Engineer: The target is a DksA/TraR C4-type zinc finger protein from Spirochaetota, or one domain of it, and the binder is a 63-residue minibinder.

Target: MEKNLLKKFQKKLIEMKNEILDDVAIENKRFEEEKEVESYSEEYDLANSILENNLRENLEENDYKMLKQIEKALSRIEEGTYDICEVCGNEIELDRLEMIPYATKCSKCAKKK

Starting binder: SLIARMLSAVPEEDTRSAMNYLRLLARRIRKAGGRSRRALIEKFRDYATRFVGRVLRAYRAAQ

Modelled complex:
């Protein structure tokens, strides 16, 4: 893969990482503020707290999974293996990387499940 | 359904990855205001359009 194209994907991966980190920080702050209000209105606050905890847990799980994939992809750029399928060793399709910059498998190997 | 057949033209993980990112953008849109929200809405629409286009191209190639 060309060096300029690798820099483009590296920039995209860093942007996506920052989008996740910014969202997690905003959600945690908002949750803490609602916790303070919760202490004044027990029945509705408890129901809202359960809903907010469930949303927060889903955000953290999906966000952490995507973050780990992004970090792995960034590491592969540094190693020189970013566009190499980790299963078969063929090149990963460019249009796949444009849609999913943290992909580590080509389309054929990704369909094997 | 037609949608399910089209989606089968790409790996299941690709659909899941795209949905997770669109879900993240949707959460950011709900929290944003003004110019930031408009920019996020455009990013969401652009990504969704490109994903659908990729699915359709893969589906047509398999026909």
């Amino acid at each position: 893969m060309e060096k300029n194209l690798l820099k483009k994907f590296q920039k995209k991966l860093i942007e996506m990482k920052n989008e996740i980190l910014d969202d997690v920080a905003i959600e945690n702050k908002r949750f803490e503020e609602e916790k303070e209000v919760e202490s004044y209105s027990e029945e509705y606050d408890l129901a809202n707290s359960i809903l907010e905890n469930n949303l927060r847990e889903n955000l953290e799980e999906n966000d952490y999974k995507m973050l780990k994939q992004i970090e792995k992809a960034l590491s592969r750029i540094e190693e020189g293996t970013y566009d190499i399928c980790e299963v078969c060793g063929n090149e990963i399709e460019l249009d796949r990387l444009e849609m999913i910059p943290y992909a580590t498998k080509c389309s054929k190997c990704a369909k094997k499940k | 359904s037609l949608i399910a057949r089209m989606l089968s033209a790409v790996p299941e993980e690709d659909t899941r990855s795209a949905m997770n990112y669109l879900r993240l953008l949707a959460r950011r849109i709900r929290k944003a205001g003004g110019r930031s929200r408009r920019a996020l809405i455009e990013k969401f629409r652009d990504y969704a359009t490109r994903f659908v286009g990729r699915v359709l191209r893969a589906y047509r190639a398999a026909q």

Where do they meet?

Analyst: At a mostly helical site. Binder helix 2 runs from target R96, I100 and Y102 to an acidic patch around E19, D23 and D63, while helix 3 covers target M99. All structures and binding changes here are computed rather than measured.

Engineer: Rate S17Y: helps, hurts, or neutral?

Analyst: It is predicted to hurt. Binder S17, in helix 2, rests against target I100 and Y102 and hydrogen bonds to Y102. Tyrosine keeps the packing but loses that bond, perhaps because its hydroxyl reaches too far. The backbone hydrogen bond from binder A9 to target K111 also goes.

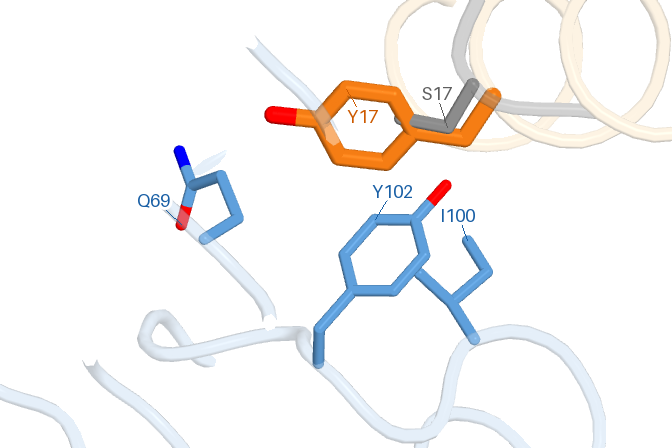
S17Y, with the old side chain gray, the new one orange, and target Q69, I100 and Y102 blue. Throughout, dashed lines are the polar contacts of just the one model drawn; the text counts only contacts that most of the models share.

Engineer: Does E13N improve or worsen binding?

Analyst: It worsens predicted binding. Binder E13, early in helix 2, forms a salt bridge with target R96 and leans on A110. The shorter, uncharged asparagine cannot make that bridge and only grazes A110. Binder S17 loses its hydrogen bond too.

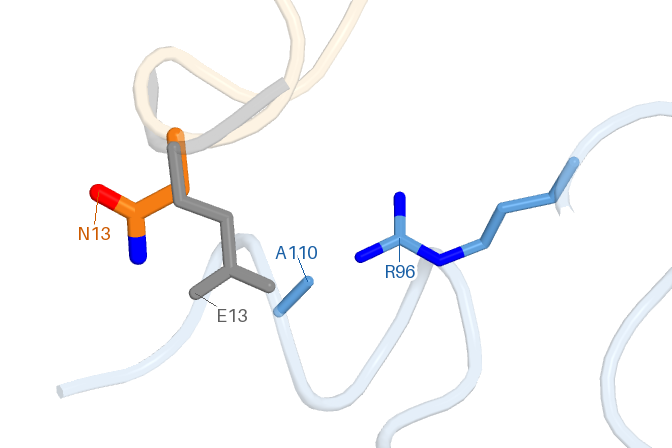
E13N beside target R96 and A110.

Engineer: What is the expected affinity change for L24Y?

Analyst: A large predicted decrease. Binder L24, midway along helix 2, nestles against target E19, I20 and D23. The mutant cannot be placed reliably, so its contacts are unknown, but the ring may be too bulky here.

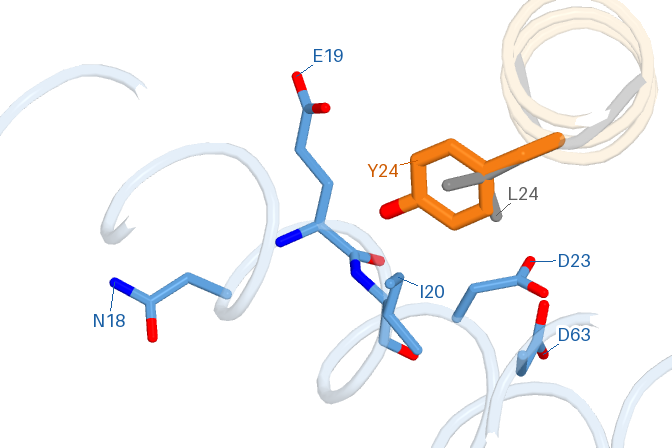
L24Y laid onto the earlier pose, near target E19, I20, D23 and D63.

Engineer: How does L24S/R27K compare with the parent sequence?

Analyst: It is predicted to fall far short. Serine removes most of leucine's packing surface, and lysine may not reproduce the salt bridges from binder R27 to target D23 and D63. With two swaps and no dependable pose, the blame cannot be divided.

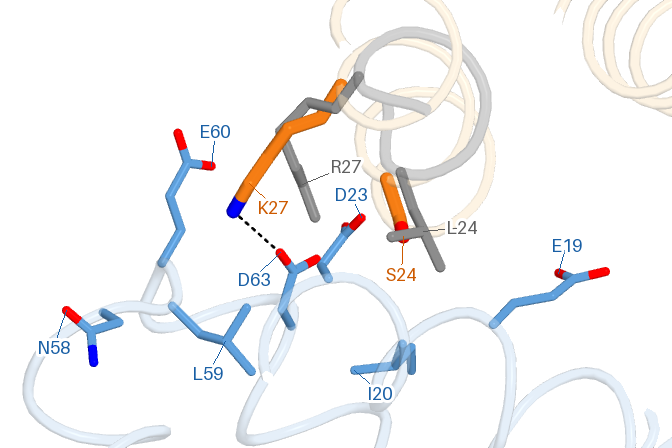
L24S/R27K with target E19, I20, D23, E60 and D63.

Engineer: Report the expected binding outcome of S17V/K31F.

Analyst: Likely impaired. Valine keeps contact with target I100 but loses Y102, having no hydroxyl to bond with. Farther along helix 2, phenylalanine lies against target I26 and R30 but gives up lysine's salt bridges to D23 and E27. Either loss could matter.

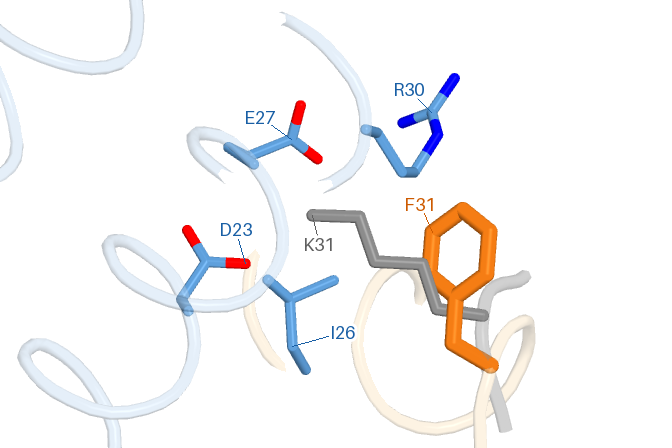
K31F among target D23, I26, E27 and R30.

Engineer: Is the A9S/V10I mutant a stronger binder?

Analyst: No, it is predicted to bind about as well, so the parent sequence stays. Binder position 9, in helix 1, loses its backbone bond to target K111, which loop position 10 only brushes before and after. The pose shifts: binder M19, R23 and I29 meet target N54, L51 and Y44 respectively, while binder R54 stops packing against target R96. Gains and losses may cancel.

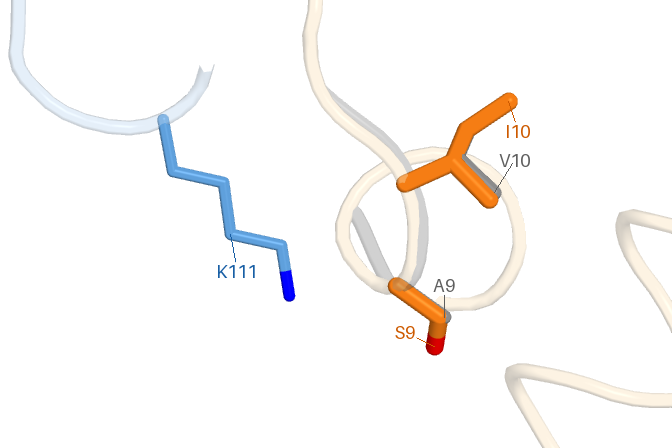
A9S/V10I near target K111, with the old binder laid onto the new pose.

Engineer: Does S17N/R45V help, hurt, or make no difference?

Analyst: It helps in the prediction, and becomes the parent sequence. Like serine, asparagine sits against target I100 and Y102 and hydrogen bonds to Y102, suggesting that a compact polar group suits this spot. Binder position 45, in helix 3, has no consistent target contact either way. The contacts don't explain the gain, and neither swap can take sole credit.

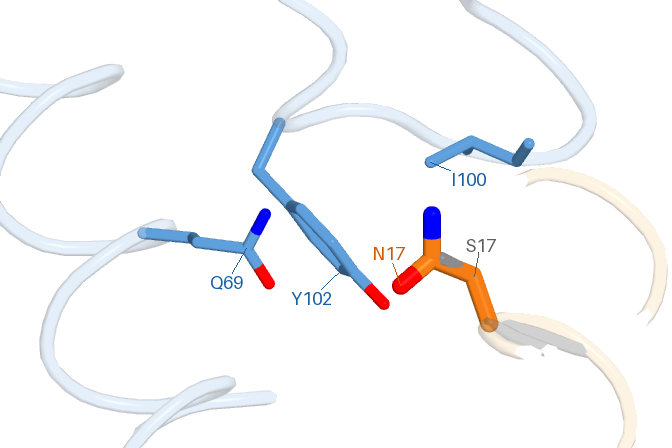
S17N beside target Q69, I100 and Y102.

Engineer: Can you tell me whether R54L improves or worsens binding?

Analyst: Neither; the prediction looks neutral, and the swap is not kept. Binder R54, in helix 3, bridges to target D95 but sits near the similarly charged R96. Leucine drops both interactions while staying against target M99, so the lost attraction and relieved repulsion may balance.

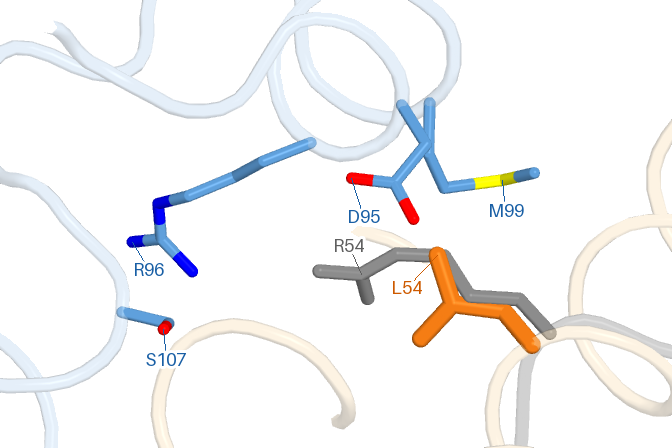
R54L with target D95, R96 and M99.

Engineer: What affinity change is expected for P11W?

Analyst: A large decrease is expected. Binder P11, in the loop before helix 2, rests on target A110 and K111. Tryptophan contacts target S107 and K111 and bonds to the S107 backbone, but binder E13 loses both its R96 salt bridge and its A110 contact. The added bulk, or the loss of proline's rigidity, may displace E13.

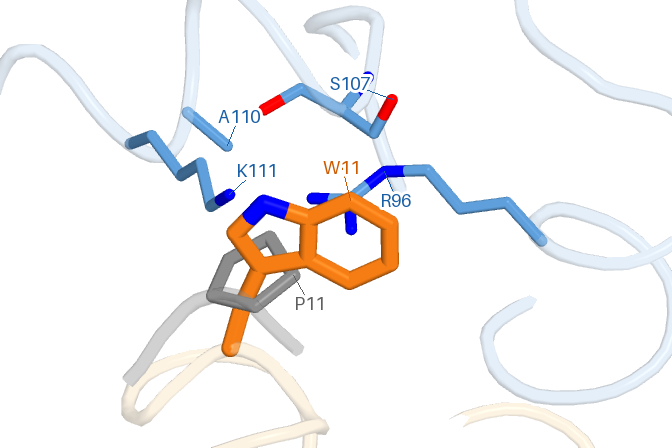
P11W among target R96, S107, A110 and K111.

Engineer: How does L24I compare with the parent sequence in affinity?

Analyst: It falls short in the prediction. Leucine contacts target E19 and I20, whereas isoleucine contacts I20 and M66. The two are equal in size but branch differently, so shape appears to matter as well as hydrophobicity.

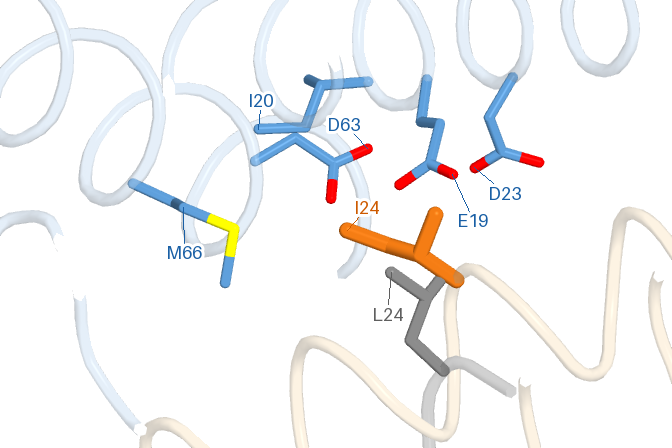
L24I beside target E19, I20 and M66.

Engineer: Report the expected outcome of D14G/L24I.

Analyst: Likely severely impaired, beyond L24I alone. No trustworthy pose emerges. Binder D14 normally bridges to target R96 and touches I100; glycine has no side chain for either job and may loosen helix 2. That suggests D14 matters, though this mutant doesn't test it alone.

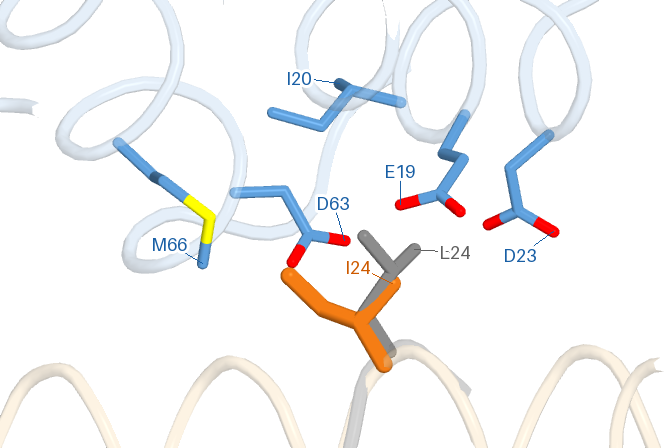
L24I in the double mutant, laid onto the earlier pose near target E19, I20 and M66.

Engineer: Is the mutant with V10I alone a stronger binder?

Analyst: Yes, it is predicted to be stronger, and it becomes the parent sequence. Both side chains only skim target K111, so the contacts offer no explanation. Isoleucine might steady the binder's loop, a benefit that A9S may have masked in the earlier background.

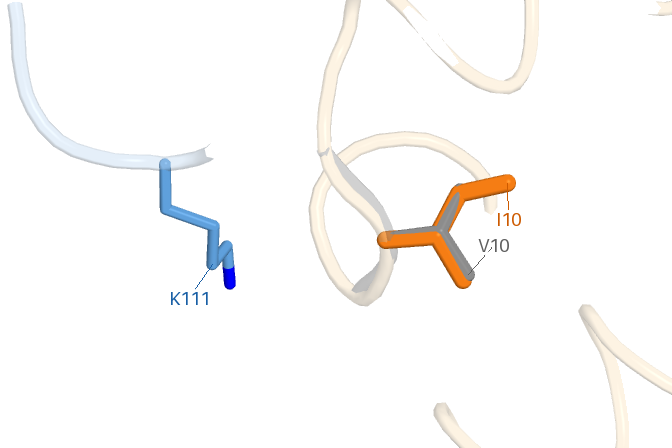
V10I near target K111.

Engineer: Rate E13A: helps, hurts, or neutral?

Analyst: It hurts predicted binding badly. Alanine loses the salt bridge to target R96 and the packing against A110, leaving no lasting contact. Together with E13N, this points to a need for glutamate's charge and perhaps its reach.

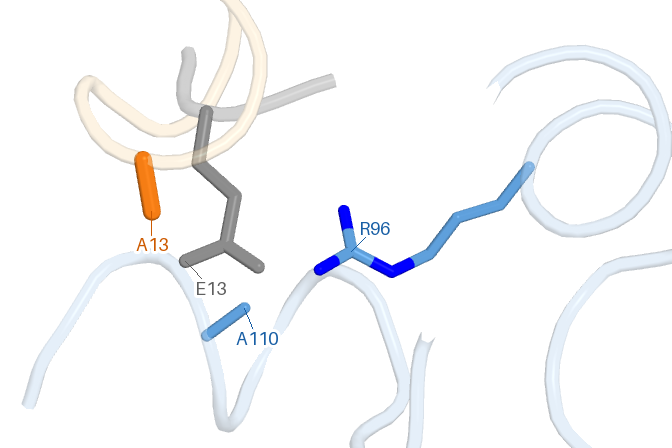
E13A with target R96 and A110.

Engineer: Does A9D improve or worsen binding?

Analyst: It worsens modelled binding. In this parent sequence, binder A9 scarcely meets target K111, while aspartate makes a backbone hydrogen bond to it. The contacts don't account for the decline, although aspartate is generally less comfortable in a helix than alanine.

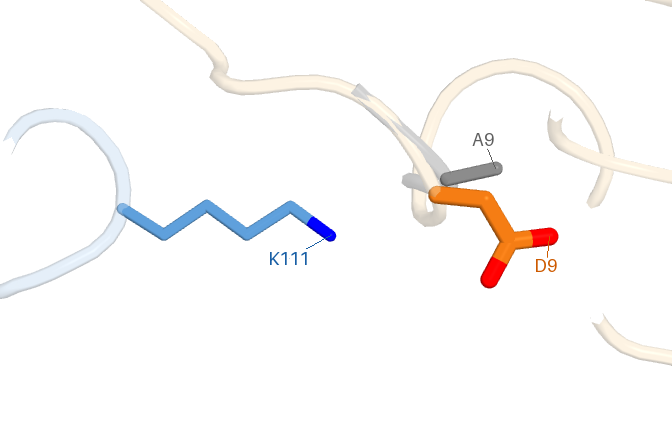
A9D beside target K111.

Engineer: What is the expected affinity change for R54Y?

Analyst: A predicted increase, and the swap is kept. By now binder R54 has no bridge to target D95, but still touches M99 and lies near the positive R96. Tyrosine packs against all three. Leucine also removed the charge and was neutral in an earlier parent sequence, so the ring's broader packing may be what helps.

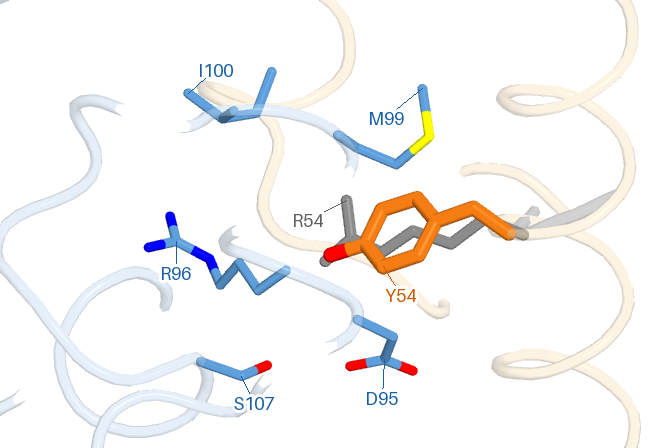
R54Y among target D95, R96, M99 and I100.

Engineer: How does R28L compare with the parent sequence?

Analyst: It matches it closely in predicted affinity and is not kept. Binder R28, in helix 2, lies against target E19 and D23 and forms a salt bridge with E19. Leucine loses the bridge but keeps the packing and adds target D22, which may compensate.

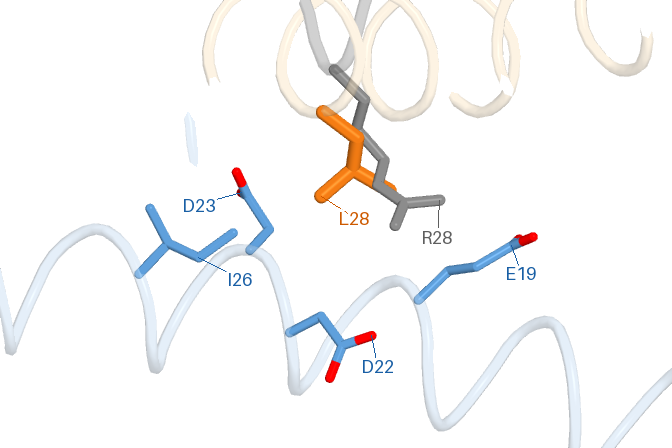
R28L beside target E19, D22 and D23.

Engineer: Which design is best overall?

Analyst: The one carrying V10I/S17N/R45V/R54Y. It is predicted to bind far better than the start, with a confidently modelled interface.

Final binder: SLIARMLSAIPEEDTRNAMNYLRLLARRIRKAGGRSRRALIEKFVDYATRFVGYVLRAYRAAQ

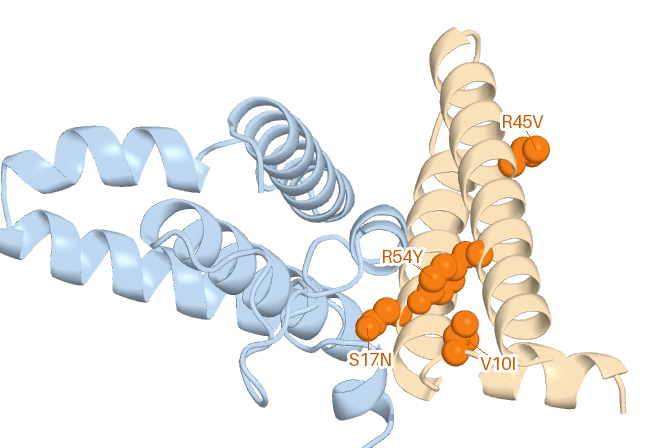
The final complex, with the target pale blue, the binder pale orange and the side chains changed from the start as orange spheres.

Engineer: What does this target want from a binder?

Analyst: The predictions favor an interface carried by binder helix 2: acidic E13 and probably D14 facing target R96, a compact hydrogen-bonding residue at 17 facing target Y102, and leucine at 24 against target I20. Binder R27, R28, K31 and K43 pair with the target's acidic patch, though 28 tolerates leucine. On helix 3, binder Y47, F51 and Y54 cover target M99, with tyrosine preferred at 54. In the binder's loop, isoleucine at 10 and proline at 11 fare best.

The predictions argue against removing the acids that face target R96, enlarging or reshaping binder L24, and placing tyrosine at 17, tryptophan at 11 or aspartate at 9.